# Shaping a nanobody against a PAS domain S-box protein

The target is a PAS domain S-box protein from Spirochaetota, or possibly one domain of it.

Target sequence: MDIQIYKNIFDKSPLGYALHKIIIDEKGIPIDYQFLDVNIAFERMTGLKISEIIGKTLKQVLPNIVNDSFDWIKAYGQIALNGTEMEFEQYSETLKKYYKIYVYSPEKYYFITTFIDITSLKQDKNNFKN

Its site combines a helical face (I3, Y6, K7, F10, D11), strand residues (Y17, L19, L36, D37, V38, Y110, I112), and nearby helix and loop residues (I40, I50, S51, I54, G55, P106, E107).

Starting nanobody: QVQLQESGGGLVQAGGSLRLSCAVSGITSFIFRYYWYRQAPGKQRELVAIILFNFFKPYADSAKGRFTISRDNTKNTVYLQMDNLKPEDTAVYYCNAEFVAHEYWGQGTQVTVSS

A model of the two together, with the target as the first chain:
Amino acid sequence: MDIQIYKNIFDKSPLGYALHKIIIDEKGIPIDYQFLDVNIAFERMTGLKISEIIGKTLKQVLPNIVNDSFDWIKAYGQIALNGTEMEFEQYSETLKKYYKIYVYSPEKYYFITTFIDITSLKQDKNNFKN
Amino acid sequence: QVQLQESGGGLVQAGGSLRLSCAVSGITSFIFRYYWYRQAPGKQRELVAIILFNFFKPYADSAKGRFTISRDNTKNTVYLQMDNLKPEDTAVYYCNAEFVAHEYWGQGTQVTVSS
């Protein structure tokens, strides 16, 4: 197998990739998470600039995200604490996009997301209901 | 300024082992992805191994089972353990890092495997 295929996942994949570390409080409850690594597709799908987000927390980058109906910090935090995985579709009010997301924890306190913007697919299906 | 410096190359007989090191300096933020490449005389540079933190360590087919990539985060050093070396492993070995929009390369270290 050509190892270059793995490098291309980071460099050329249409799927967004991000590696994060959860931030927990003194009671062990997830309260934030940090951006550690992303690929170029992440920038295209979220509109967030790689150079402005690495090393920062979610609340620093997207302070309004806590107002989303979906609790991103709790959902991803439980994955990172429990060593589990999840696949789901979710709208972000802050980013104004629907995403198809796969998330798993490679090591406690860390999680990796891969995702694709499915907004156009969701809008096409919903246009005939109105 | 980020700088990568390889060491540990040299002349070794077939079947022998070498451990390459890549010392990383000038870091302002932690680097999560490192690569080892090699380039034999007259050939294109080829990717040998990848390390994403300590979670994911894929290898080229020619290296699989013989080479091991690792890192020591406290020393900011990346390693390539090369066992059961063959004459076709003769090459200049480079470490490489991608961080944000920047790509950093070392100067390379020569590995020569004699039969």

Numbering is sequential along each chain. All structures and effects here come from computer prediction, not measurement. Each design makes replacements in the parent sequence, the best nanobody so far, and is compared with it.

## CDR2 against loop and helix

Problem: Assess whether F55→V damages predicted binding.

Solution: It does; predicted binding suffers. The binder's F55, in CDR2, rests against the target's L19, P106, E107 and Y110. With valine, no reliable pose emerges, suggesting that this parent depends on the larger ring. The parent sequence stays.

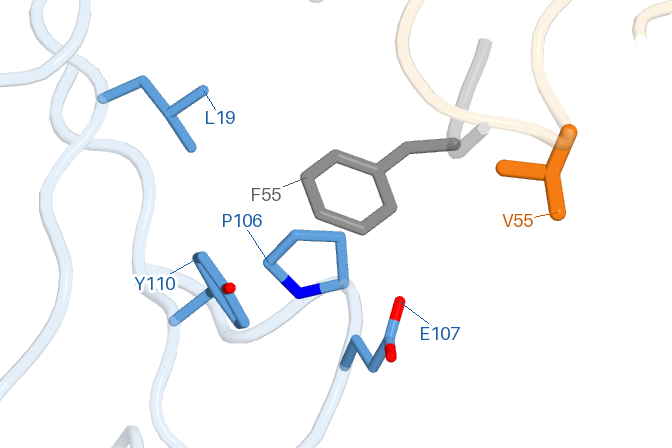
F55→V near the target's L19, P106, E107 and Y110, with the old side chain gray, the new one orange and target residues blue. Throughout, dashed lines are the polar contacts of just the one model drawn; the discussion ignores those that don't recur across predictions.

Problem: Does I50→Q weaken or strengthen modelled binding?

Solution: It weakens it sharply and is dropped. The binder's I50, in CDR2, lies against the target's I3, Y6 and K7. Glutamine leaves the placement uncertain, probably because a polar amide suits this largely nonpolar contact poorly.

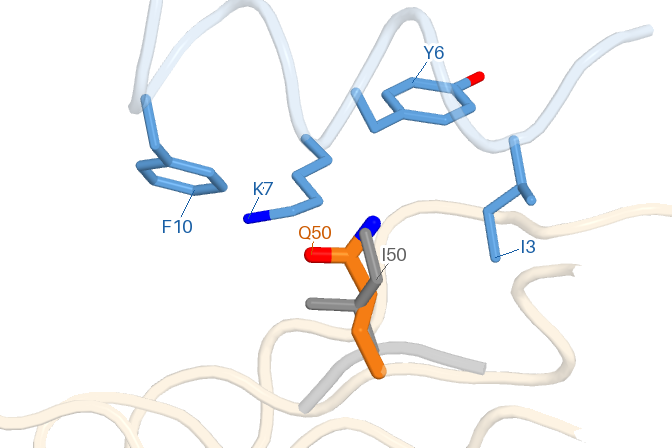
I50→Q, laid onto the earlier pose, near the target's I3, Y6, K7 and F10.

## Contacts across the CDR loops

Problem: Verdict on F32→N + V100→G?

Solution: Beneficial in the prediction, so this becomes the parent sequence. In CDR1, F32 lies against the target's L19 and L36, whereas asparagine hydrogen-bonds to the L36 backbone. In CDR3, V100 contacts the target's I50 and S51, whereas glycine only grazes that area.

The binder's F30 now reaches the target's I54 and G55, and its L52 reaches Y17, although its I50 and D61 lose contacts on the first helix. Smaller side chains may let the nanobody settle differently, but neither replacement can be credited alone.

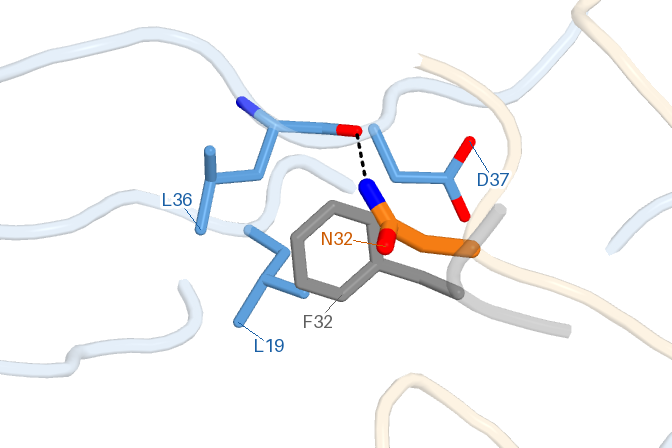
F32→N near the target's L19, L36 and D37.

Problem: After F55→Y, does predicted binding go down?

Solution: Yes, steeply, and the parent is kept. Tyrosine adds only a hydroxyl to the ring lying against the target's L19, P106, E107 and Y110, yet no dependable pose remains. The site may lack room or a partner for that group.

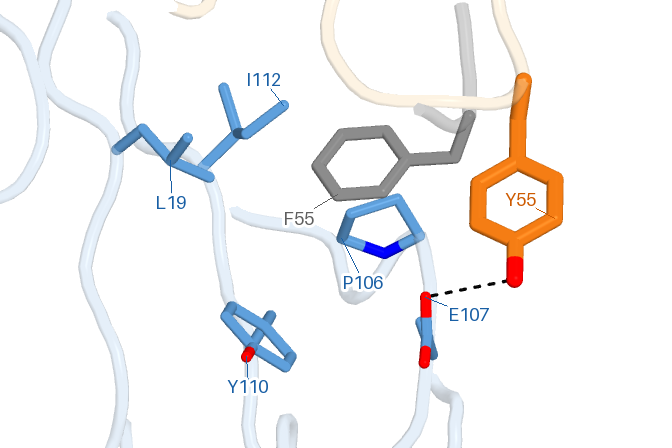
F55→Y near the target's L19, P106, E107, Y110 and I112.

Problem: Assess whether Y35→E + N96→T harms computed binding.

Solution: It does, severely, and the pair is discarded. The binder's Y35 (CDR1) leans on the target's K7, which N96 (CDR3) only brushes. Glutamate could in principle pair with lysine, but the model cannot place this design reliably. Losing the ring may matter, though threonine could also contribute.

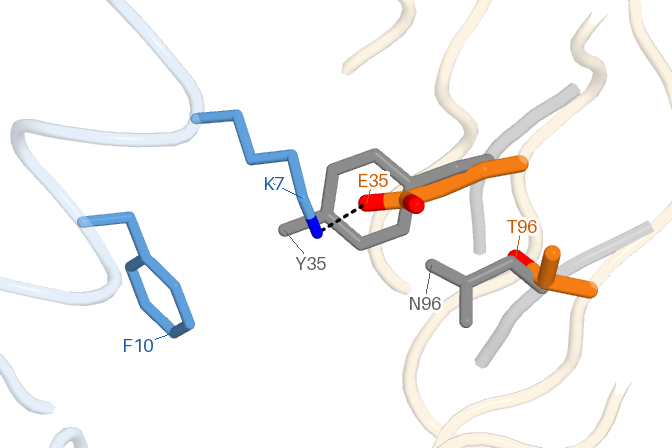
Y35→E + N96→T near the target's K7 and F10.

Problem: Does L52→V weaken or strengthen predicted binding?

Solution: It weakens it, so leucine stays. The binder's L52, in CDR2, reaches the target's Y17, while the shorter valine meets D37 instead. The binder's N32 gains contacts, but its F30, F53 and F99 lose theirs with the target's G55, Y110 and I50, respectively. Leucine's reach may help seat the whole interface.

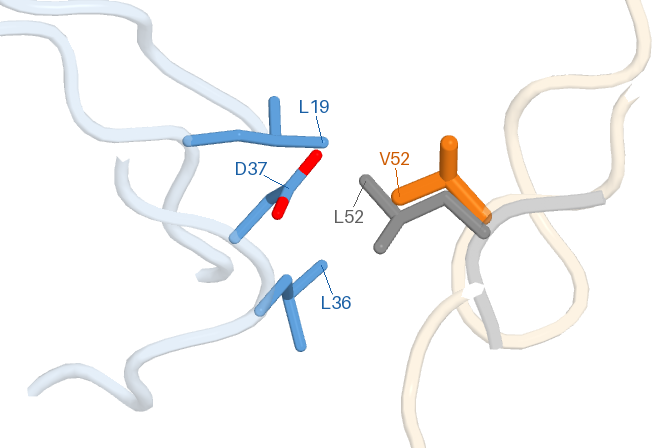
L52→V, with the old binder laid onto the new pose, near the target's L19, L36 and D37.

## The helical face and CDR3

Problem: Verdict on P58→S + F99→R?

Solution: Detrimental in the model, and not carried forward. Serine in CDR2 keeps proline's contacts with the target's I3 and Y6. In CDR3, F99 covers the target's I50, S51 and I54, but arginine finds no lasting partner. That lost hydrophobic cover is the likelier cause, although neither replacement is tested alone.

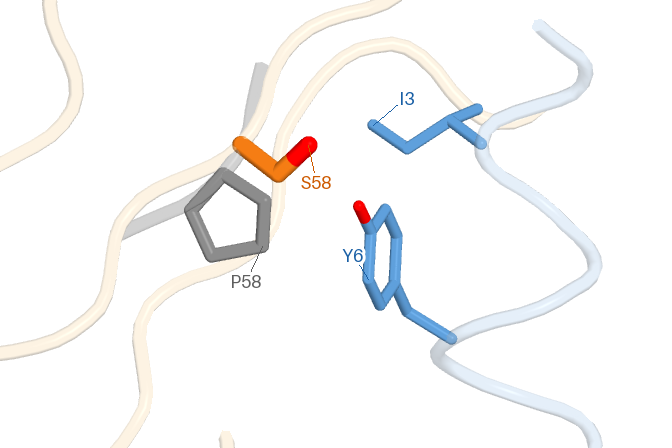
P58→S near the target's I3 and Y6.

Problem: With Y35→H, does expected binding go down?

Solution: Yes, it falls, and tyrosine is retained. Both rings lie against the target's K7, so the contacts do not explain the loss. Tyrosine's larger ring may be a better surface for lysine.

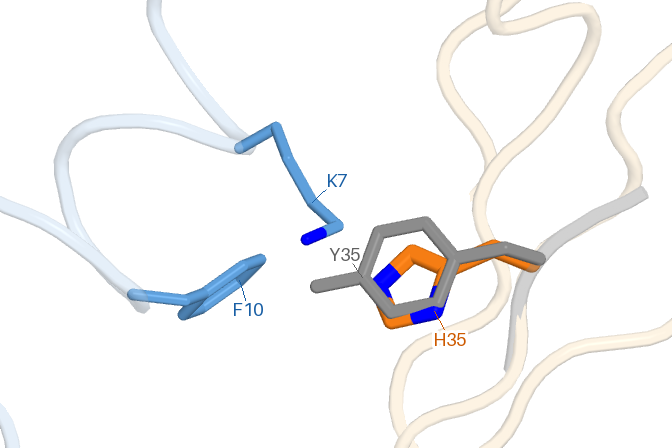
Y35→H near the target's K7 and F10.

Problem: Assess whether P58→R damages modelled binding.

Solution: It doesn't; modelled binding improves, giving a new parent sequence. Proline touches the target's I3 and Y6. Arginine gives up I3 but both lies against Y6 and hydrogen-bonds to it, while the binder's L52 gains the target's F10. A long side chain with a hydrogen-bonding tip appears to suit this tyrosine.

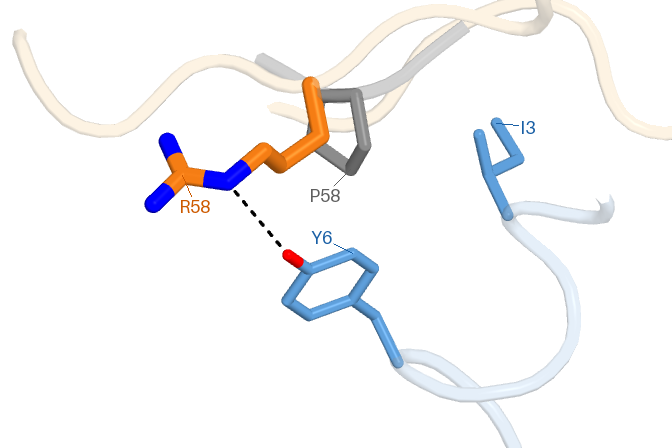
P58→R near the target's I3 and Y6.

## The strands and their surroundings

Problem: Does N32→R weaken or strengthen computed binding?

Solution: It weakens it greatly, so asparagine stays. Arginine exchanges the hydrogen bond to the target's L36 backbone for one to V38, forms a salt bridge with D37, and touches the target's I50 and I54. However, the binder's F30, L52 and F99 lose contact with the target's G55, Y17 and I50, respectively. The added bulk may displace neighbors worth more than the new bonds.

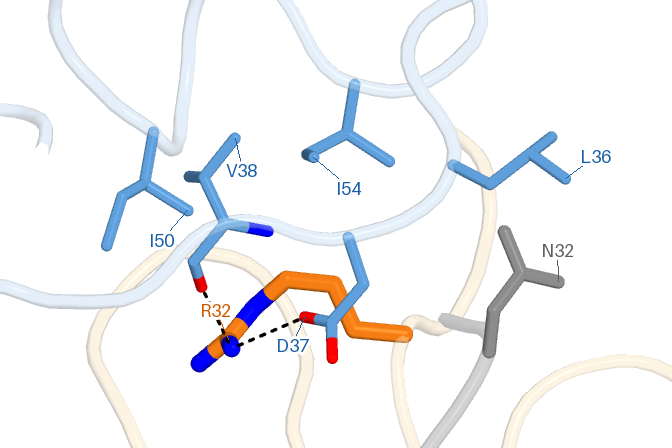
N32→R near the target's L36, D37, V38, I50 and I54.

Problem: Verdict on F30→L + F55→P?

Solution: Strongly detrimental in the prediction; the parent stands. Leucine in CDR1 only skims the target's I54 and G55, where F30 sits firmly. Proline keeps just Y110 of F55's partners. Despite some gains elsewhere, the binder's N32 loses its backbone hydrogen bond, and its R33 and L52 leave the target's F10. Lost ring surface or a constrained CDR2 backbone could be responsible.

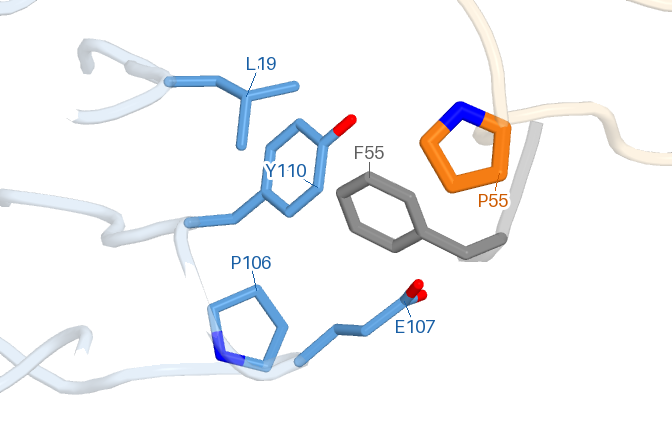
F55→P near the target's L19, P106, E107 and Y110.

Problem: After F55→V in the current parent, does predicted binding go down?

Solution: No, it goes up, and this becomes the parent sequence. Valine keeps the target's E107 and Y110 while releasing L19 and P106. The binder's R33 gains a salt bridge with the target's D11 and a hydrogen bond to the V38 backbone, and its F56 gains F10.

The same replacement is unfavorable in the starting nanobody. With N32, R58 and G100 present, the interface may be secure enough for a smaller residue to let its neighbors settle closer.

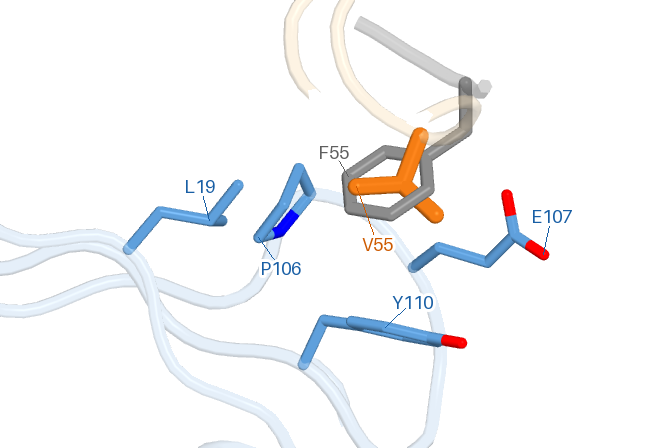
F55→V near the target's L19, P106, E107 and Y110.

Problem: Assess whether G100→K harms expected binding.

Solution: It does, heavily, so glycine remains. Glycine scarcely meets the target's I40 and I50, while lysine lies against both and forms a salt bridge with E43. But the binder's E98 loses its salt bridge to the target's K7, which takes other partners, and its F56 and F99 lose the target's F10 and S51, respectively. Filling this space seems to disturb the wider fit.

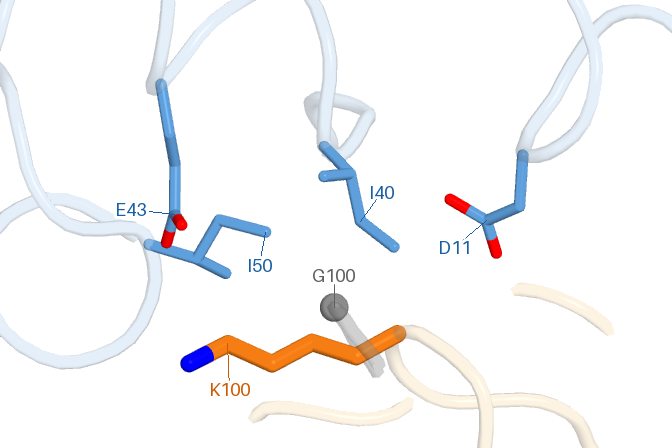
G100→K near the target's D11, I40, E43 and I50.

## CDR2 beside the target's aromatic residues

Problem: Does L52→M weaken or strengthen modelled binding?

Solution: It weakens it markedly and is set aside. The binder's L52 nestles against the target's F10 and Y17, while methionine yields no trustworthy pose. Since valine also fares worse here, leucine's shape probably matters beyond its hydrophobicity.

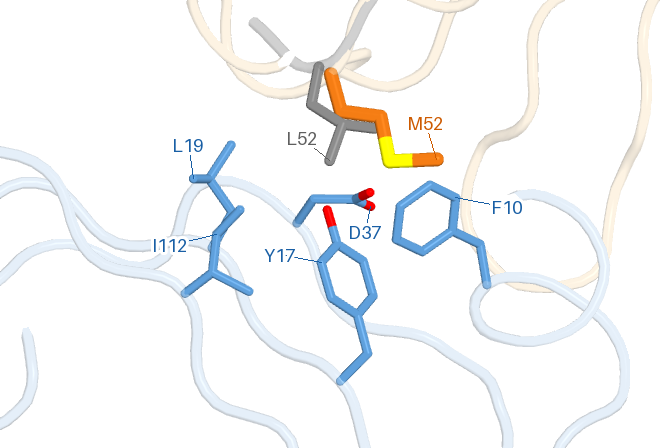
L52→M, laid onto the earlier pose, near the target's F10, Y17, L19, D37 and I112.

Problem: Verdict on N54→Y + R58→Y?

Solution: Highly detrimental as computed, leaving the parent unchanged. The binder's N54 hardly reaches the target's E107, whereas tyrosine contacts and hydrogen-bonds to Y110. At position 58, tyrosine touches the target's I3 and Y6 but lacks arginine's hydrogen bond. Between these positions, F56 loses the target's Y6 and F10, and in CDR3, A101 loses I40. The added rings may crowd CDR2, though their effects cannot be separated.

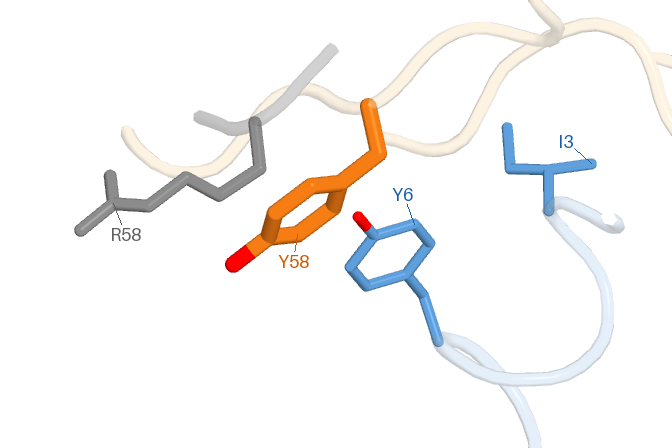
R58→Y near the target's I3 and Y6.

## What this target wants from a binder

The best design carries F32→N + F55→V + P58→R + V100→G. Its predicted binding is far better than the start's, with moderate confidence in the modelled interface.

Final sequence: QVQLQESGGGLVQAGGSLRLSCAVSGITSFINRYYWYRQAPGKQRELVAIILFNVFKRYADSAKGRFTISRDNTKNTVYLQMDNLKPEDTAVYYCNAEFGAHEYWGQGTQVTVSS

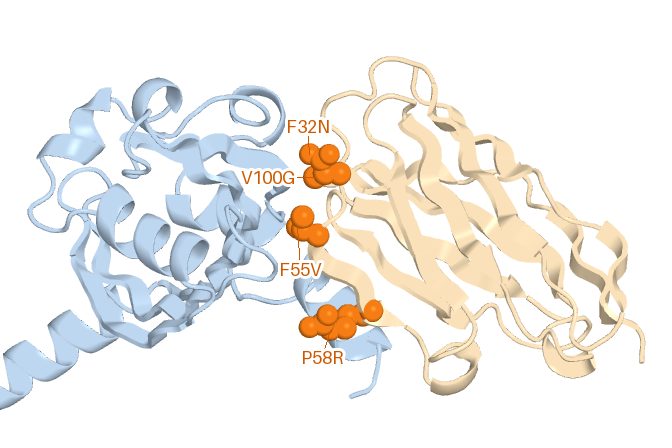
The whole final complex, with the target pale blue, the binder pale orange and side chains that differ from the start as orange spheres.

Along the target's helical face, the predictions favor nonpolar I50 against I3, the Y35 ring against K7, leucine 52 against F10 and Y17, and a hydrogen-bonding arginine 58 at Y6. The binder's F56 covers the target's Y6 and F10, its R33 pairs with D11 and D37, and its E98 pairs with K7, though these positions are never varied.

Elsewhere, the favored design keeps aromatic F30 and F99 over the patch around the target's I54, with compact N32 bonding to the L36 backbone and glycine at 100. Evidence for the two rings comes only from paired replacements. Position 55 depends on context, preferring phenylalanine at the start and valine once the other retained replacements are present.

The predictions disfavor long, positively charged side chains at binder positions 32 and 100, glutamine at 50, histidine at 35, valine or methionine at 52, and tyrosine at 55. On this target, a new salt bridge does not improve predicted binding when it comes at the cost of the surrounding packing.